Client: The target is a putative lambda recombination protein from a viral metagenome, possibly just one domain of it: MLKSKRDALQSKSRLSKEESNGNLPRKKKQASKKTIKDRTWRAFSKYIRLRDCLKTTGTVTHGKCITCGKLLSITFCDAGHFVSRRYNSTLFDERNVHIQCRYCNRFLNGNLLEYRRQIIRLYGEGIDIELEDKATEITKLGVEDLTNIEKYYKIKVEEFIRGVE

The starting design is a 67-residue minibinder: MTEEEIEELLDKFVAVTEKLKEEGVSADVKFEGLSEWNQLEDILDDPDSNASPELKERIEKFLNYLG

Folding the sequences together gives this model.
């Protein structure tokens, strides 16, 4: 595990310097961009799983894999991408991400031939090309952008859960 | 939260997820475990939590196991 080693090192270093600089209060540590991006992804993917469970089964507990249709529990599935996760412009595009079983996403590398067929069925002809073209756009996701996305999807998840109680 | 309480939180969430894997679709099933899921994510991201590095590793592995 990577995070706890780095966090401990940073904390120890900054505490020892605080007293030597005595005249000004130190700015509080902020989470790294990677940490914020990970939090944002977790919030987004939880929303995607809820969306697709409701869409494909009418429940908040189970959904169907976008590519093979296998029934998946919301807590044992992937949020799989049509266009690769490496492109910021499509990373949090709701049309680009759907619930997917581990076999299709991990062993079949996304099962992209079938994925393409399914997004065309869901969103119409040309969506595949539109998403692929969008991926070529330069998009910067700064800390503020990511934080806003995280907040947005946390709220949407809470609203989903409250609405189906 | 103490480290023991965090470990109990993880164990509870693990049990909830295994139950969901075994259950079929039911219109009356509520999503139990959302609070535990959110708390475990917050603990993982909190450098000031009482979770040992070993417990944080268990939490991260399990959350990654979920997808």
């Amino acid at each position: 595990m990577l995070k706890s080693k780095r966090d401990a090192l940073q904390s120890k270093s900054r505490l020892s310097k605080e007293e030597s600089n005595g005249n000004l209060p130190r700015k509080k540590k902020q989470a790294s961009k990677k940490t914020i991006k990970d939090r944002t992804w977790r919030a987004f993917s939880k929303y995607i799983r809820l969306r697709d469970c409701l869409k494909t089964t009418g429940t908040v507990t189970h959904g169907k894999c976008i590519t093979c249709g296998k029934l998946l529990s919301i807590t044992f599935c992937d949020a799989g991408h049509f266009v690769s996760r490496r492109y910021n412009s499509t990373l949090f595009d709701e049309r680009n991400v759907h619930i997917q079983c581990r076999y299709c996403n991990r062993f079949l590398n996304g099962n992209l031939l079938e994925y393409r067929r399914q997004i065309i069925r869901l969103y119409g002809e040309g969506i595949d090309i539109e998403l692929e073209d969008k991926a070529t756009e330069i998009t910067k996701l700064g800390v503020e952008d990511l934080t806003n996305i995280e907040k947005y999807y946390k709220i949407k998840v809470e609203e989903f859960i409250r609405g189906v109680e | 939260m103490t480290e023991e309480e965090i470990e109990e939180l993880l164990d509870k969430f693990v049990a909830v997820t295994e139950k969901l894997k075994e259950e079929g679709v039911s219109a009356d099933v509520k999503f139990e475990g959302l609070s535990e899921w959110n708390q475990l994510e917050d603990i993982l991201d909190d450098p000031d939590s009482n979770a040992s590095p070993e417990l944080k590793e268990r939490i991260e592995k399990f959350l990654n196991y979920l997808g």

What is the site like?

Consultant: The target's helices present basic side chains, including R39, R42, K46, R49 and R102. Its loops supply V60, T61, I74, T75 and F76, with H62 on a strand. All three binder helices make contact. Every structure and outcome here is a computed prediction, not a measurement. Each round starts from the best design so far and is judged against it.

Client: What does G to E at position 67 do?

Consultant: The variant ranks far lower. The binder's terminal G67 hydrogen-bonds through its backbone to target R49, whereas with glutamate no reliable pose emerges. An acid might seem suited to nearby arginines, but there may be room only for glycine.

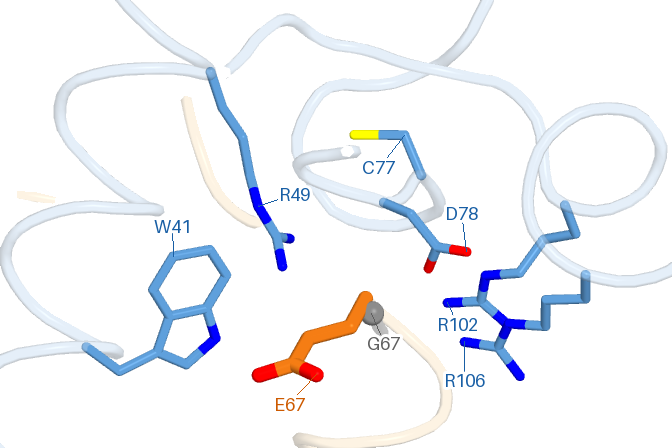
G to E at position 67, overlaid on the earlier pose near target R49, R102 and R106, with the old residue gray, the new one orange and target residues blue. Only one of the repeated predictions is pictured each time, with dashes for its possible hydrogen bonds; the text goes by what most predictions agree on, which may be fewer bonds.

Client: And E to R at position 57?

Consultant: The predicted effect is negative. Neither side chain holds a steady target contact from helix 3, yet the binder shifts, and its E41 stops packing against target R42. Reversing the charge may be unfavorable near a basic site, though no direct contact shows this.

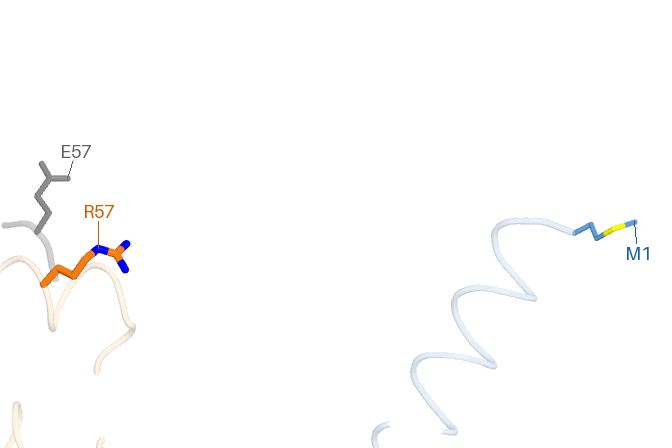
E to R at position 57, with target M1.

Client: How about L to K at position 20?

Consultant: It is predicted to destabilize the complex severely. L20, in binder helix 1, rests against target T61 and makes a backbone hydrogen bond to H62. With lysine, the binder cannot be placed confidently, perhaps because a charged chain fits poorly where leucine nestles.

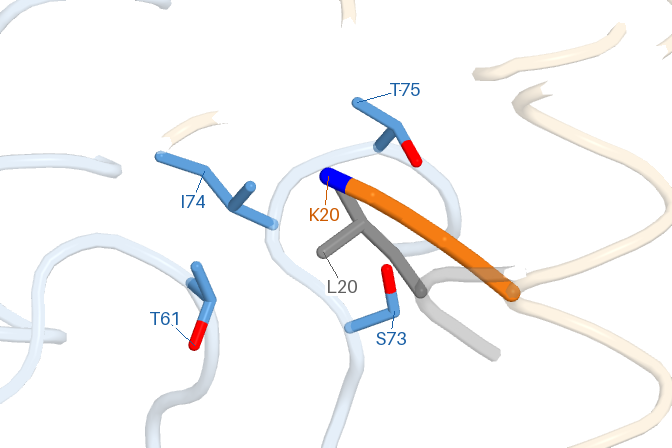
L to K at position 20, near target T61, I74 and T75.

Client: What about F to M at position 31?

Consultant: The ranking is essentially unchanged, so the starting design stays. In binder helix 2, phenylalanine lies against target I74 and T75, while methionine meets V60 instead. One hydrophobic contact seems able to stand in for another.

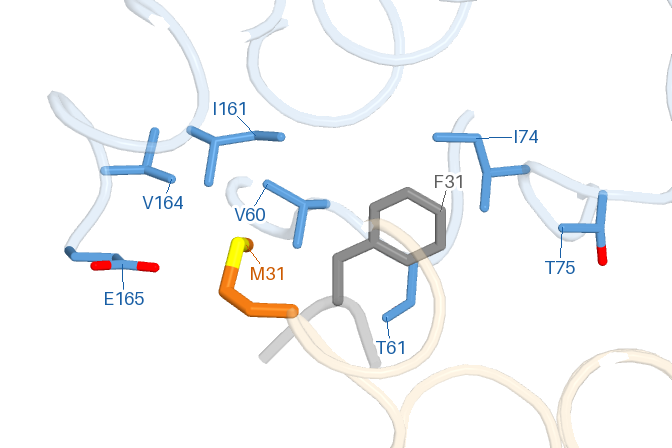
F to M at position 31, near target V60, I74 and T75.

Client: And K to E at position 21?

Consultant: That gives a poorer predicted binder. Both side chains reach target F76 from helix 1, but the pose moves: binder T17 leaves target T75, and binder L20 leaves T61 and H62. Those losses may outweigh a new salt bridge from binder D45 to target K154.

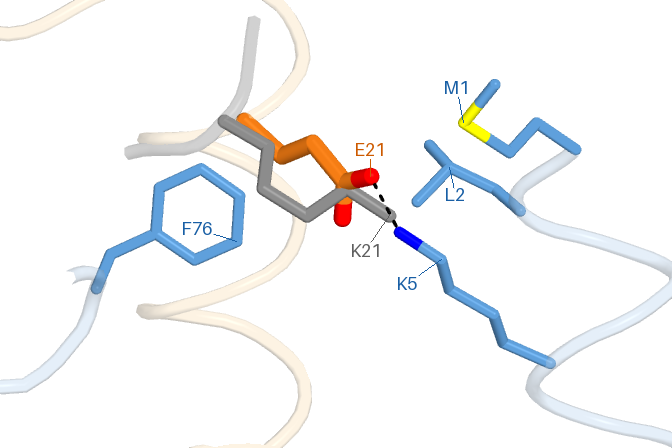
K to E at position 21, with the old binder overlaid on the new pose, near target F76.

Client: What happens with S to R at position 35?

Consultant: It ranks higher and becomes the best design so far. The serine in helix 2 has no stable partner, while the longer, positive arginine forms a salt bridge with target E165. Binder L34 also gains packing against target L50, and either contact could contribute.

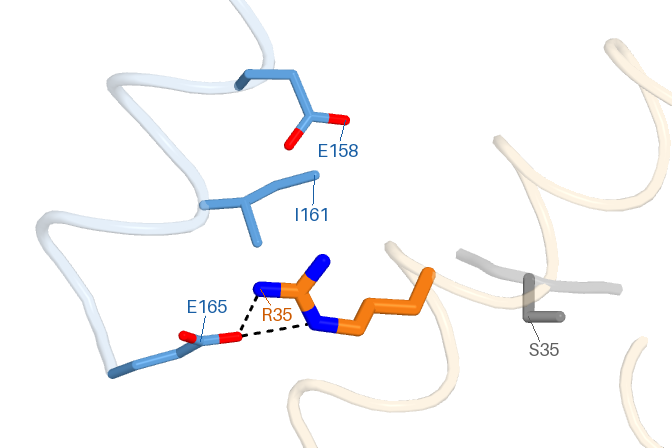
S to R at position 35, near target E158, I161 and E165.

Client: Suppose we combine E to D at position 22 with K to A at position 30?

Consultant: The pair is predicted to stabilize the complex, and both replacements carry forward alongside R35. Neither original residue touches the target consistently. Now D22, in a binder loop, grazes target H62, and A30, in helix 2, sits against V60 and T61. The pose adjusts, bringing binder F31 onto target V60 and I161. A small side chain may let the helix approach closely, but neither replacement can be credited separately.

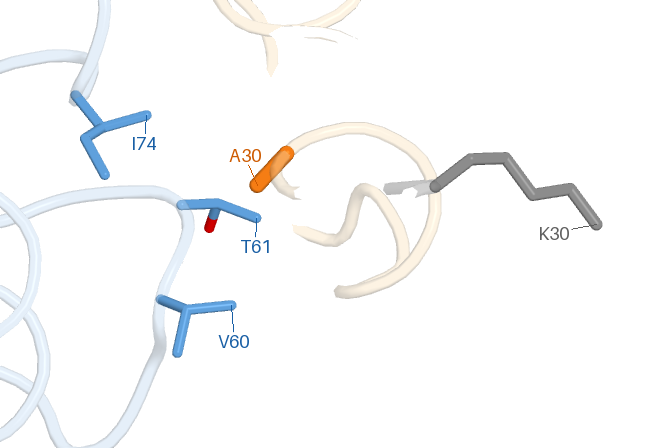
K to A at position 30, with the old binder overlaid on the new pose, near target V60, T61 and I74.

Client: What about T to A at position 17 with D to A at position 45?

Consultant: Together they rank lower. In helix 1, A17 keeps the threonine's packing on target T75, adds a backbone hydrogen bond to it and reaches F76. In helix 2, D45 packs against target T35 and R39 and forms a salt bridge with R42, whereas alanine retains only R39. The binder also shifts, so this round cannot apportion the blame.

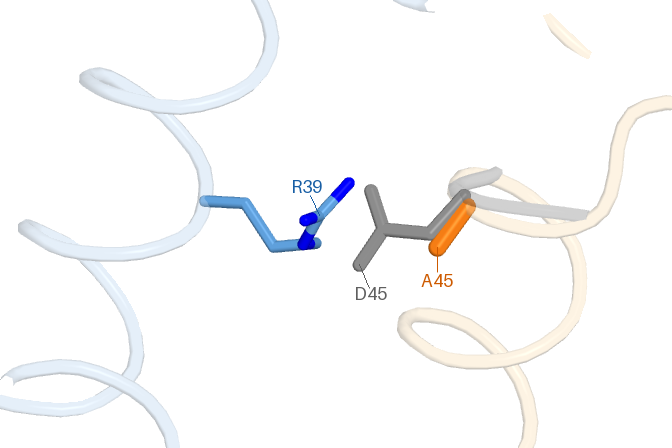
D to A at position 45, with the old binder overlaid on the new pose, near target R39.

Client: And T to A at position 17 alone?

Consultant: The predicted effect is negative. Here the alanine gives up target T75 and touches F76 instead. Threonine's larger, branched side chain probably fills this spot more fully.

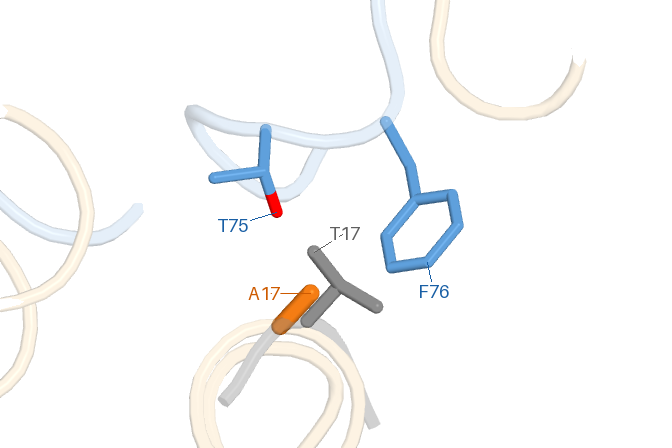
T to A at position 17, near target T75 and F76.

Client: And D to A at position 45 alone?

Consultant: This variant ranks lower too, so each replacement carries its own cost. The bridge to target R42 disappears, and as the pose shifts, binder L34 loses target L50 and I74, and binder W37 loses T75. The acid may help hold the whole helix in position.

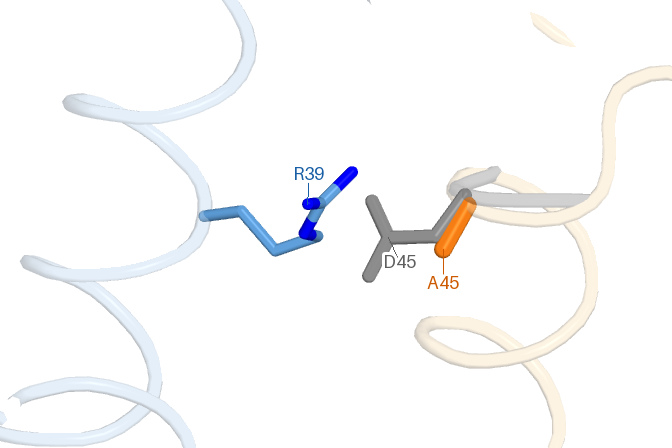
D to A at position 45, with the old binder overlaid on the new pose, near target R39.

Client: How does P to I at position 47 fare?

Consultant: It is a much poorer predicted binder. P47 lies in a binder loop without a lasting target contact, yet isoleucine leaves the pose uncertain. Contacts don't explain this, though proline's rigidity may shape the loop following D45.

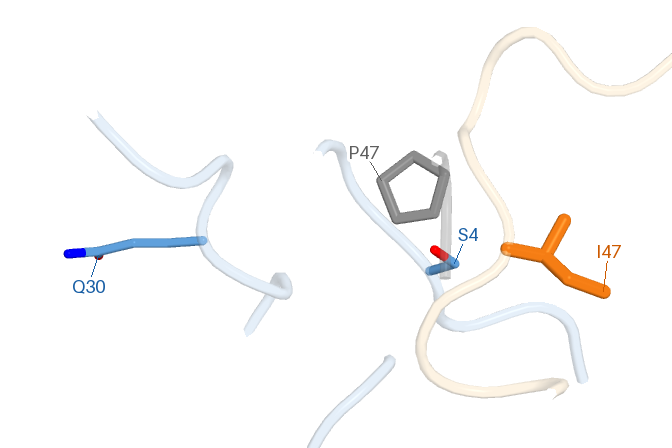
P to I at position 47, with target S4 and Q30.

Client: What about D to T at position 45 with P to S at position 47?

Consultant: The combination is predicted to destabilize the complex. Threonine preserves the packing on target T35 and R39 but, being neutral, cannot form the salt bridge to R42. Serine, like proline, finds no steady partner. The missing charge is a plausible cause, though the altered loop may contribute.

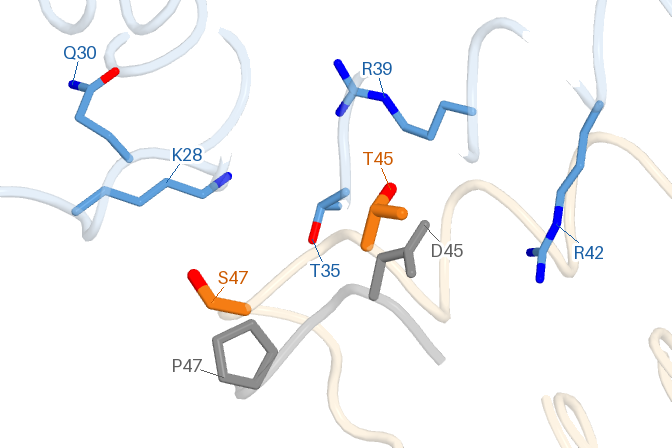
D to T at position 45 and P to S at position 47, near target T35, R39 and R42.

Client: And E to H at position 41?

Consultant: The ranking drops sharply. From binder helix 2, E41 lies along target R42 and forms a salt bridge with K46. Histidine yields no dependable pose, which suggests that this basic patch needs a negative partner.

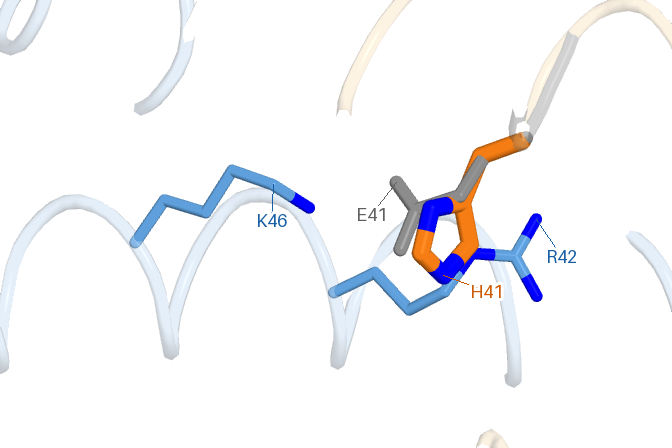
E to H at position 41, overlaid on the earlier pose near target R42 and K46.

Client: What of K to R at position 21 with E to F at position 41?

Consultant: The predicted effect is strongly negative, and the binder's placement is unresolved. K21 only brushes target H62 in the best design so far, and arginine keeps its charge. Phenylalanine cannot reproduce the bridge to target K46, making it the likelier cause given the histidine result, although the pair isn't separated.

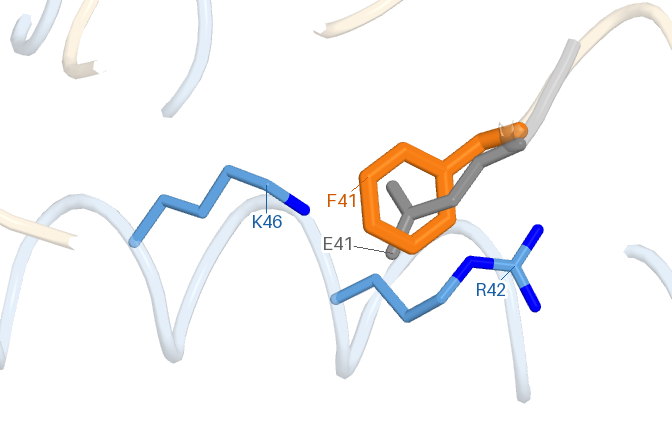
E to F at position 41, overlaid on the earlier pose near target R42 and K46.

Client: How about L to V at position 20?

Consultant: It ranks far lower. Valine keeps target T61 and the backbone bond to H62 but loses leucine's contact with T75. The pose moves, separating binder A30 from target V60 and binder F31 from I161. Taken with the lysine result, this suggests that the position needs leucine's reach as well as its hydrophobicity.

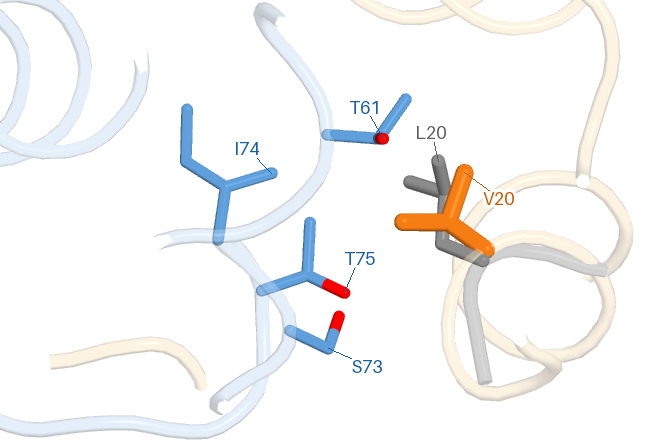
L to V at position 20, near target T61, I74 and T75.

Client: And D to L at position 45 with D to T at position 48?

Consultant: That makes a poorer predicted binder. Leucine still packs against target T35 and R39, while loop position 48 stays free of steady contacts. Its share is unknown, but alanine, threonine and leucine at 45 all forfeit the bridge to target R42, pointing to charge as the common factor.

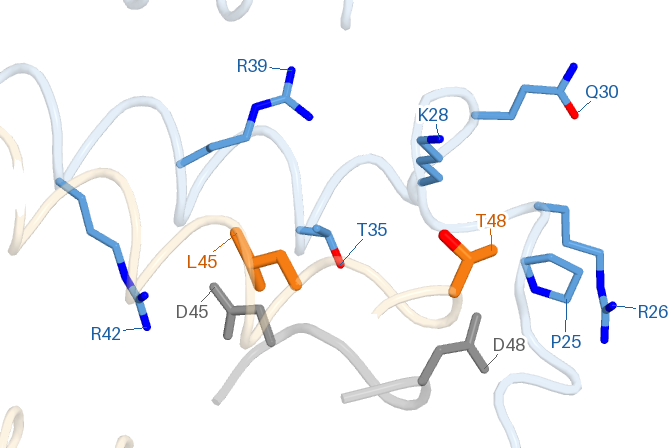
D to L at position 45 and D to T at position 48, near target T35, R39 and R42.

Client: What about A to V at position 30 with Y to F at position 65?

Consultant: The pair ranks lower. Valine adds target I74 to alanine's V60 and T61 contacts, but binder L34 loses I74 and binder L20 loses T61. In helix 3, phenylalanine keeps tyrosine's packing on target F76 and backbone bond to R102. Valine may crowd its neighbors, though the missing hydroxyl could also matter.

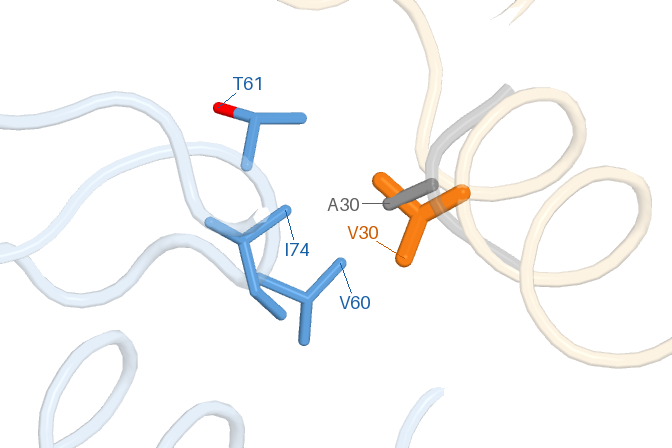
A to V at position 30, near target V60, T61 and I74.

Client: And L to F at position 10?

Consultant: The predicted effect is neutral, and the replacement isn't kept. Neither residue engages the target from this part of helix 1. The pose shifts and binder L66 picks up target F76, with no evident benefit.

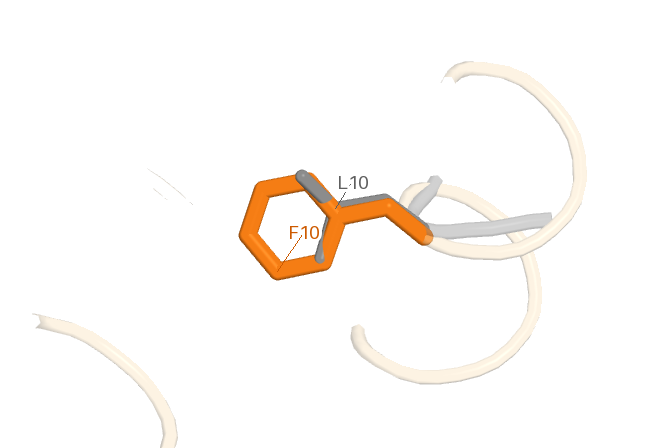
L to F at position 10, with no target residue close enough to draw.

Client: What does F to Y at position 31 do?

Consultant: It ranks about level, so F31 stays. Both rings pack against target V60 and I161. Tyrosine trades V164 for F160 and hydrogen-bonds to that residue's backbone. As with methionine, the position appears to accept another bulky side chain without rewarding it.

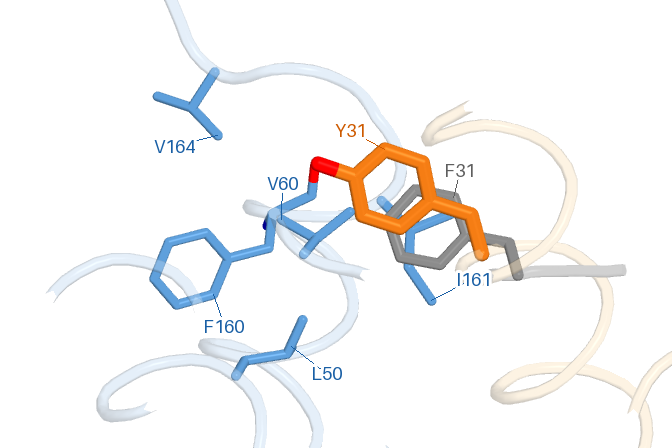
F to Y at position 31, near target V60, F160, I161 and V164.

Client: Which design is best overall?

Consultant: The one combining S to R at position 35, E to D at position 22 and K to A at position 30. It ranks far higher than the start, with a confidently predicted interface, although the R35 salt bridge is no longer among its steady contacts.

Its sequence is: MTEEEIEELLDKFVAVTEKLKDEGVSADVAFEGLREWNQLEDILDDPDSNASPELKERIEKFLNYLG

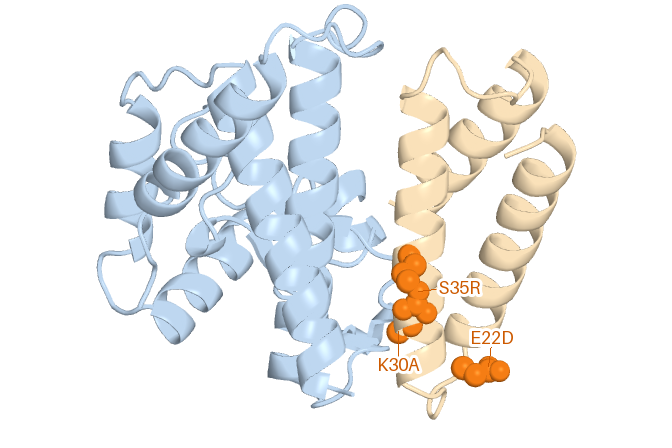
The final complex, with the target pale blue, the binder pale orange and side chains that differ from the start as orange spheres.

Client: So what does this target want from a binder?

Consultant: The predictions favor acids at binder positions 41 and 45, facing target K46 and R42. They favor leucine at 20 against target T61 and T75, threonine at 17 beside T75, and a bulky, largely hydrophobic residue at 31 near V60. Arginine at 35 is favored, as is alanine at 30 together with aspartate at 22. Binder L34 and W37 supply central packing, though neither is varied here, while the backbone of binder residues 65 to 67 meets target R102 and R49.

The predictions argue against removing either key acid, shortening or charging position 20, putting glutamate at 21 or 67, and reversing the charge at 57. They also favor keeping binder P47, even though it makes no steady contact with the target.